The target is the sulfur carrier protein ThiS from Vibrionaceae.

Target sequence: MSTIALMVNDKAMDVPPGISLHALLEQLAMPLQATAVAVNEEIVSRPSWETTVLSDGDRIALFQAIAGG

Starting minibinder sequence: NNFKKKTLTVRYKSPKVTFEMVIDTDDLEDAMEQAEKEIDEYAKLLPTKEEKEELVALVFLRFKRRFGEDEEDVERLRRFFNRLFREVAKNQ

Here is the predicted structure of the unmutated complex.
Amino acid sequence: MSTIALMVNDKAMDVPPGISLHALLEQLAMPLQATAVAVNEEIVSRPSWETTVLSDGDRIALFQAIAGG
Amino acid sequence: NNFKKKTLTVRYKSPKVTFEMVIDTDDLEDAMEQAEKEIDEYAKLLPTKEEKEELVALVFLRFKRRFGEDEEDVERLRRFFNRLFREVAKNQ
Repeated sequence: MSTIALMVNDKAMDVPPGISLHALLEQLAMPLQATAVAVNEEIVSRPSWETTVLSDGDRIALFQAIAGG
Repeated sequence: NNFKKKTLTVRYKSPKVTFEMVIDTDDLEDAMEQAEKEIDEYAKLLPTKEEKEELVALVFLRFKRRFGEDEEDVERLRRFFNRLFREVAKNQ
């Protein structure tokens, strides 16, 4: 029953409360080596991904290099 | 007249490097060209590709907020900064 709602690249997404940014990226199957992430308009550096806990209503912006084009 | 003339300020900070990029033009083409040149210069100061990638992403997010009023402009910005993102990831 318990979930929180995030906006990930402007699309709503329900996730467990207490999810870390790292866990979110794994759930989305993002290639972590070529991805940059902002939470609420602030870049979160890779060393902080495991310790950044997401809250209801957080806005996540993902930027990923697109291979081949 | 209108005082909507805005500068775009992008502030990057890491343990080794702090800098501030200022884009002082309202013309999108000029702003993108300036950002490309400044990203190329500042990325050379960053020791890891991850930090270079973060710089490009940060500049993109600031451009999207400043210039991204419709979907066509946002898509144009995304393509432009995605190319820069790939370039800095290749060039250590």

Nothing here is measured: all structures and binding outcomes are computational predictions.

## Candidate 1

Do the binder swaps L61Y and R65L compromise binding? Yes, predicted binding is weaker than for the starting design, which remains the baseline. Both sit in helix 2, but neither design can be placed reliably on the target, so contacts cannot explain the drop.

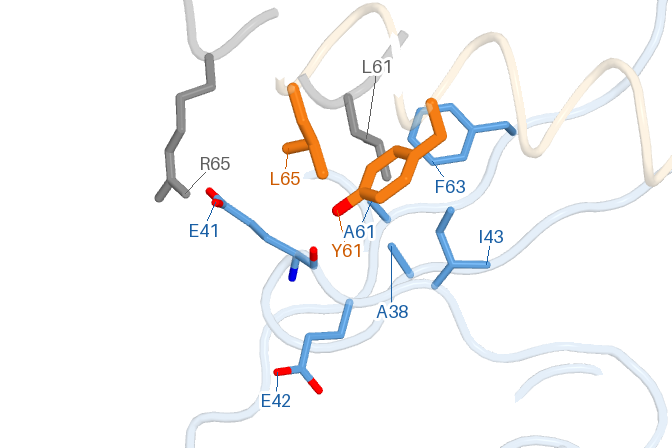
L61Y and R65L near target E41, I43 and F63, with old side chains gray, new ones orange and target residues blue. Dashes in these pictures mark polar contacts in a single prediction; some don't hold up in repeat predictions, and the text doesn't count them.

## Candidate 2

Are E50D and E71P likely to make the binder stickier? No, predicted binding is about the same. With or without these swaps in helices 2 and 3, the binder's placement is uncertain. Neither is kept.

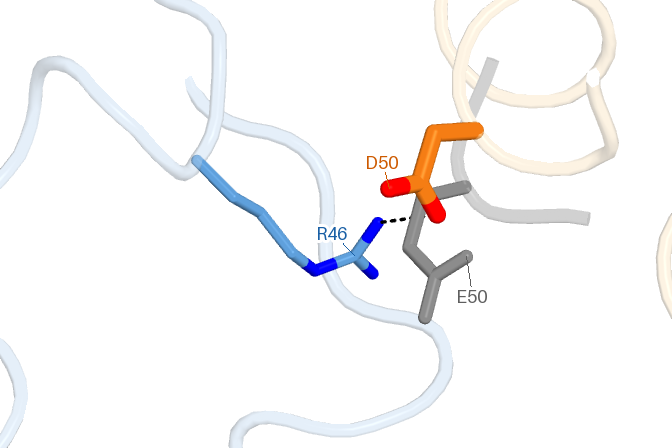
E50D with target R46.

## Candidate 3

Does a variant with L61I, R65M and F81L bind more tightly than the baseline? No, modelled binding is weaker. These swaps in helices 2 and 3 yield no dependable complex to interpret, and are dropped.

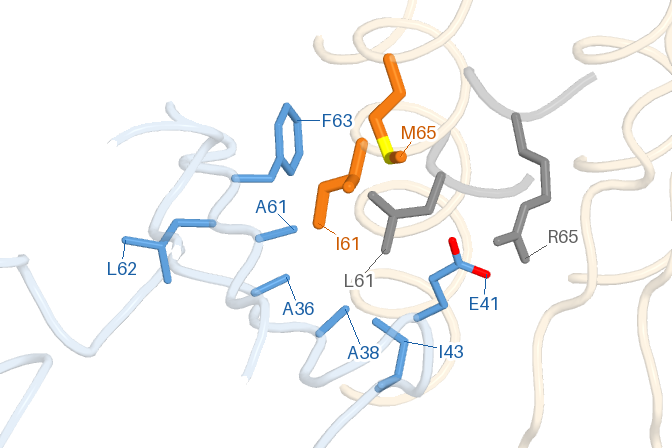
L61I and R65M near target E41, I43 and F63.

## Candidate 4

Is the interaction likely to be reinforced by E50D alone? No, it is predicted to stay much as it is. The shorter acid does form a salt bridge with target R46, where the baseline has no clear binding mode, but the swap is not adopted.

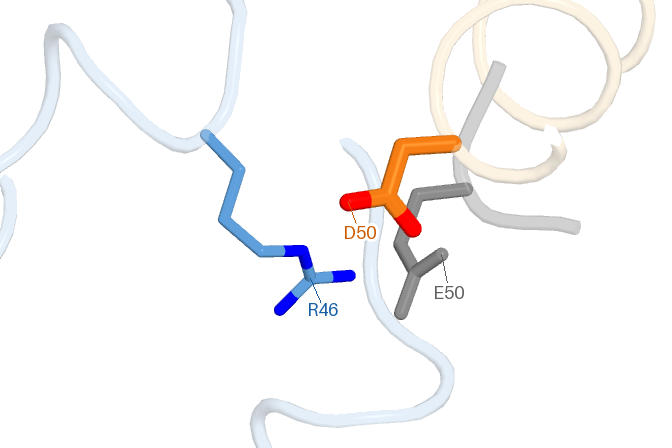
E50D beside target R46.

## Candidate 5

Does F60H compromise binding? It doesn't; it greatly strengthens predicted binding and becomes the baseline. The binder now settles into a defined position, with H60 in helix 2 against target F63. Histidine keeps a flat ring but is smaller and more polar than phenylalanine, which may fit better here.

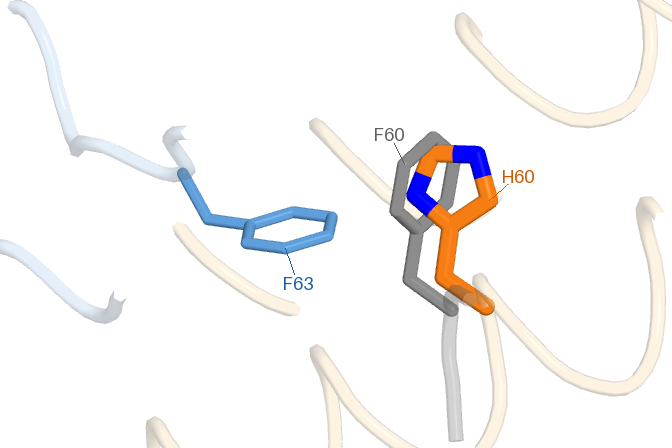
F60H with target F63.

## Candidate 6

Is A57T likely to make the binder stickier? No, it is predicted to be far less sticky, and A57 stays. This helix 2 alanine rests against target F63, whereas the threonine variant has no reliable placement. A branched, polar side chain may not fit such close quarters.

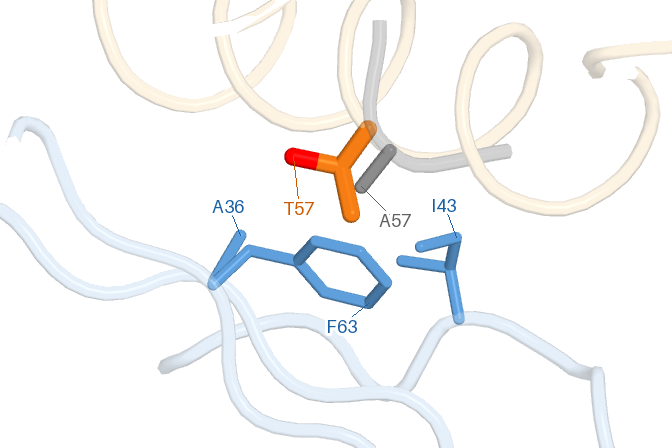
A57T near target A36, I43 and F63.

## Candidate 7

With E54K and L58Y, does the binder hold more tightly than the baseline? No, computed binding is far weaker, and both are discarded. The original helix 2 residues both touch target I43, and E54 also hydrogen-bonds to target S45. The variant's position is uncertain, perhaps because of the charge reversal, the bulky ring or both.

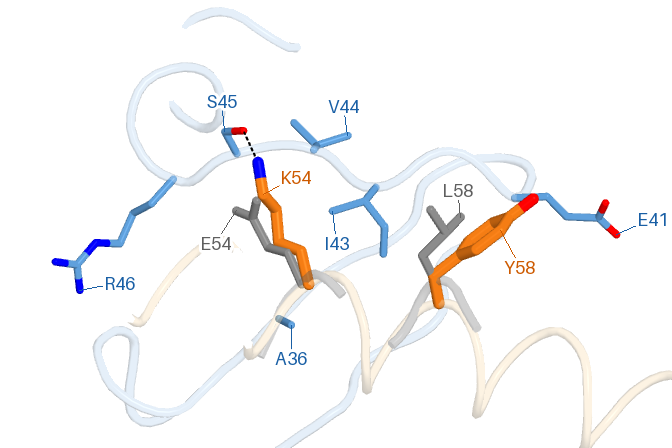
E54K and L58Y near target I43, S45 and R46.

## Candidate 8

Are E50S, R62S and F85M likely to reinforce the interaction? No, they are predicted to undermine it severely, so the baseline stands. Binder E50 lies against target R46, while binder R62 pairs with target E42 and hydrogen-bonds to the target's E41 backbone. In helix 3, F85 covers target A34–A36 and F63–A65. No convincing complex survives, but the blame cannot be divided.

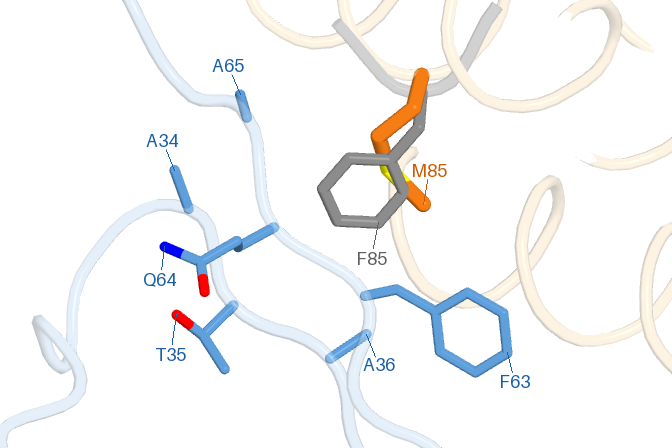
F85M, overlaid on the earlier design's pose, with target A34–A36 and F63–A65.

## Candidate 9

Does F85Y compromise binding? Yes, predicted binding falls sharply, and F85 stays. Adding just a hydroxyl to the ring that meets target A36, F63 and A65 leaves the binder without a settled position. This largely nonpolar patch may offer the hydroxyl neither room nor a partner.

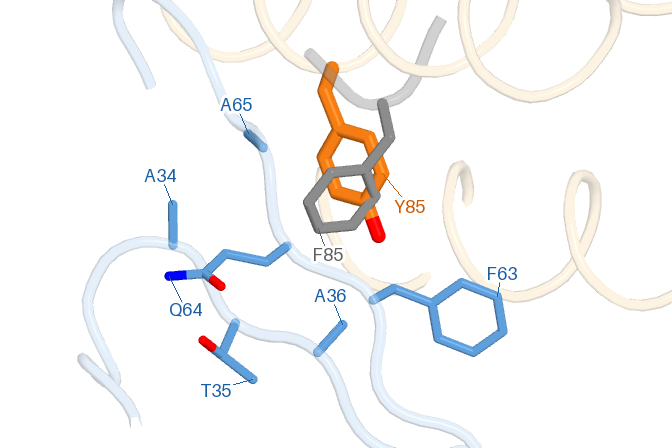
F85Y among target A36, F63 and A65.

## Candidate 10

Is A57S likely to make the binder stickier? No, the prediction is far less sticky, and the swap is dropped. Alanine's contact with target F63 again gives way to an uncertain placement. Serine is only slightly larger, so the hydroxyl it shares with threonine looks a likelier problem than branching alone.

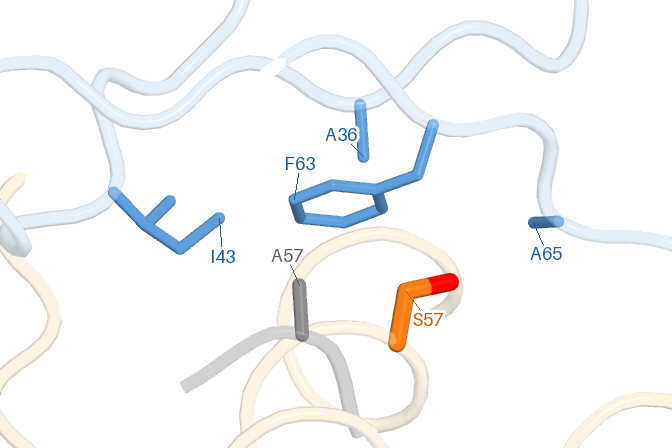
A57S near target A36, I43 and F63.

## Candidate 11

Does the E54Y, R62S and A89L variant bind more tightly than the baseline? No, modelled binding is far weaker, and none is kept. The swaps replace the hydrogen-bond partner of target S45 and the salt-bridge partner of target E42, and enlarge a helix 3 alanine that only grazes target A34 and A65. Any of these could explain why the complex becomes ill-defined.

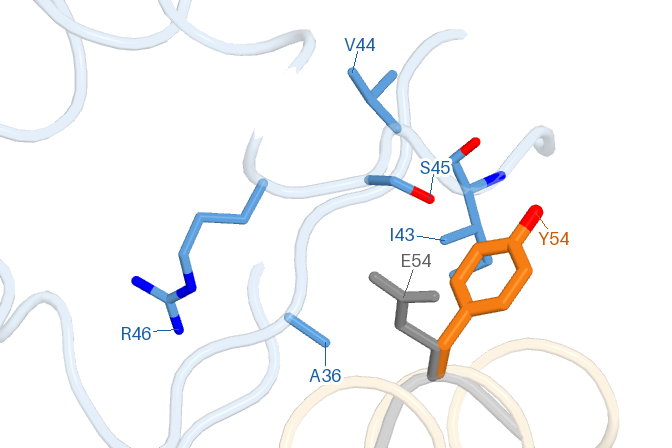
E54Y, overlaid on the earlier design's pose, with target I43, S45 and R46.

## Candidate 12

Is the interaction likely to be reinforced by V17R and R86N? Yes, it is predicted to strengthen, and both join the baseline. In helix 3, N86 keeps arginine's contact with target A65 and adds a hydrogen bond to the backbone of target I66. Binder position 17, in strand 2, makes no lasting target contact either way. The new bond is a plausible cause, though neither swap is tested alone.

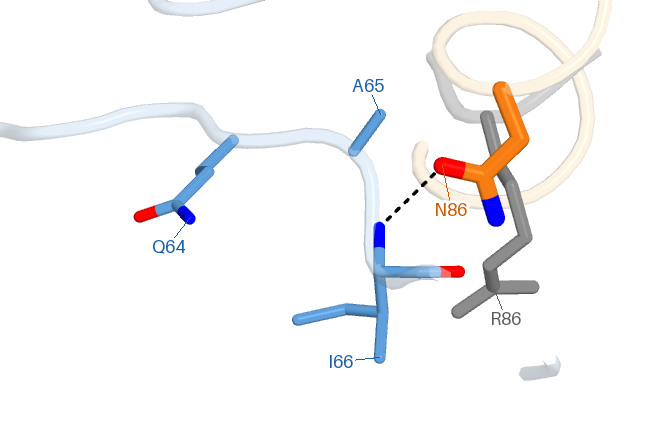
R86N with target Q64, A65 and I66.

## Candidate 13

Do E50S and L61F compromise binding? Yes, heavily in the prediction, so both are dropped. Binder E50 meets target R46 and binder L61 nestles against target E41 and F63, but the variant cannot be placed with confidence. Losing the acid, crowding in a rigid ring or both may be responsible.

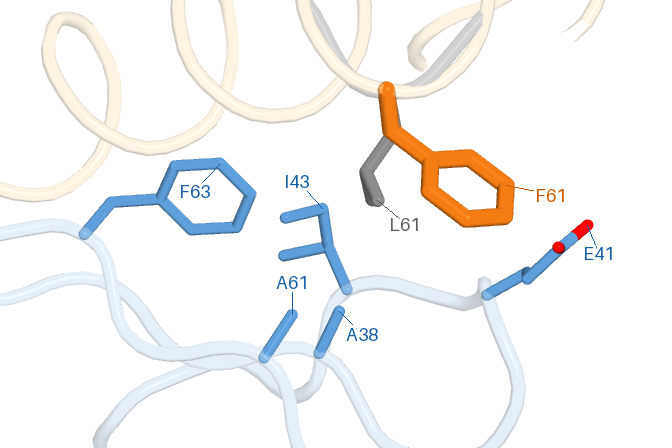
L61F, overlaid on the earlier design's pose, with target E41, I43 and F63.

## Candidate 14

Are E53M, E54L and R62H likely to make the binder stickier? No, it is expected to be far less sticky, and the baseline holds. Along helix 2, E53 touches target A34, E54 bonds to target S45 and R62 bridges to target E42. Leucine's side chain cannot hydrogen-bond, and histidine is shorter than arginine and mostly neutral, which may be why no clear binding mode remains.

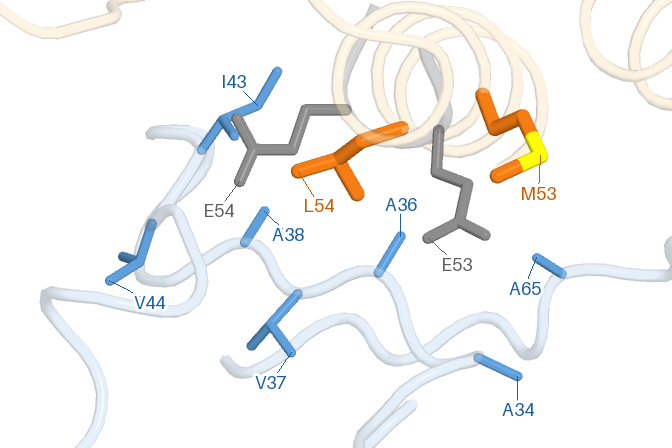
E53M and E54L near target A34, A36 and I43.

## Candidate 15

Does the E53M and N82Q variant bind more tightly than the baseline? Yes, predicted binding is far tighter, and both carry forward. M53 keeps the contact with target A34, offering its methyl group a nonpolar neighbor. In helix 3, N82 has no steady partner, whereas the longer Q82 hydrogen-bonds to the backbone of target Q64 and touches target I66.

Together these seem to outweigh lost packing between binder E50 and target R46, and between binder F85 and target A34 and T35. Neither swap can take sole credit.

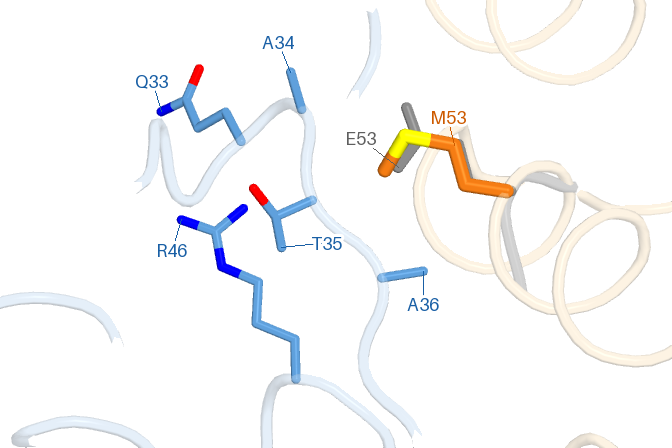
E53M near target Q33, A34 and T35.

## Candidate 16

Are F19I, D24P and E50D likely to reinforce the interaction? Yes, computed binding improves, and all three enter the baseline. The strand 2 positions, 19 and 24, have no persistent target contact before or after. Binder D50 bridges to target R46 as E50 does, and binder E54 loses its hydrogen bond to target S45. The contacts do not explain the gain.

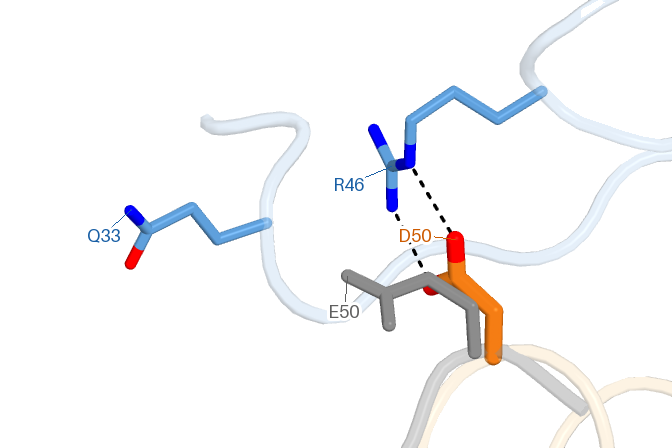
E50D with target Q33 and R46.

## Candidate 17

Do A57I and R62K compromise binding? Yes, predicted binding weakens, and neither is kept. I57 extends alanine's contact with target F63 to target A36, V37, A61 and L62, but K62 loses arginine's bonds to target E41 and E42. Binder R78 and Q82 now meet target F63 while binder L61 leaves it, and R78 bonds to the backbone of target L62. The added contacts apparently fail to offset the losses, or isoleucine itself disturbs the fit.

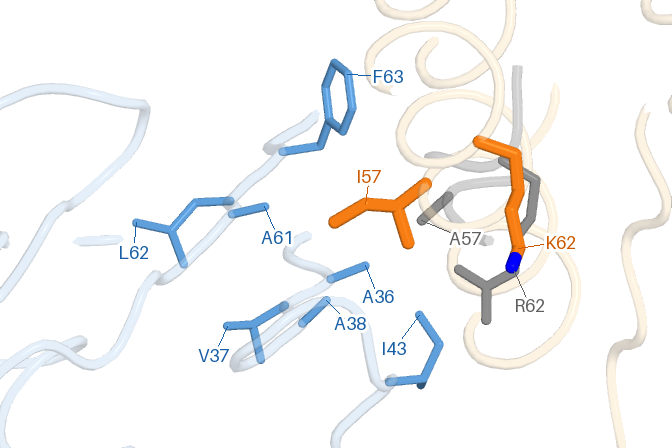
A57I and R62K near target A36, L62 and F63.

## What the predictions favor

The best design overall is candidate 16, carrying V17R, F19I, D24P, E50D, E53M, F60H, N82Q and R86N. Its interface is confidently modelled, and its predicted binding is far better than the starting design's.

Final sequence: NNFKKKTLTVRYKSPKRTIEMVIPTDDLEDAMEQAEKEIDEYAKLLPTKDEKMELVALVHLRFKRRFGEDEEDVERLRRFFQRLFNEVAKNQ

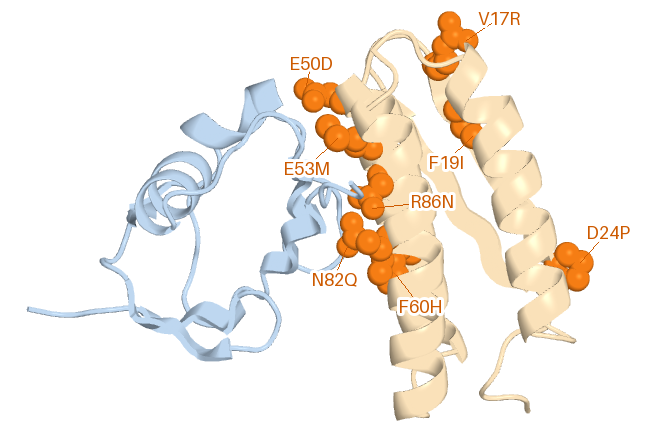
The final complex, with the target pale blue, the binder pale orange and side chains that differ from the start as orange spheres.

The predictions favor helices 2 and 3 surrounding target F63 with a small nonpolar A57, a compact ring at H60, an aliphatic L61 and an unsubstituted ring at F85. Nearby, binder M53 covers target A34, while binder E54 and L58 rest on target I43.

Around this core, the favored design matches charges: binder D50 with target R46, and binder R62, K64 and R65 with target E42, D10 and E41, respectively. Amides at binder positions 82 and 86 bond to the backbone of target Q64 and I66.

The clearest thing to avoid is a hydroxyl at binder position 57 or 85. Every candidate that replaces binder E54, L58, L61, R62 or R65, or removes the acid at 50, also has weaker predicted binding, although those swaps are only tried alongside others.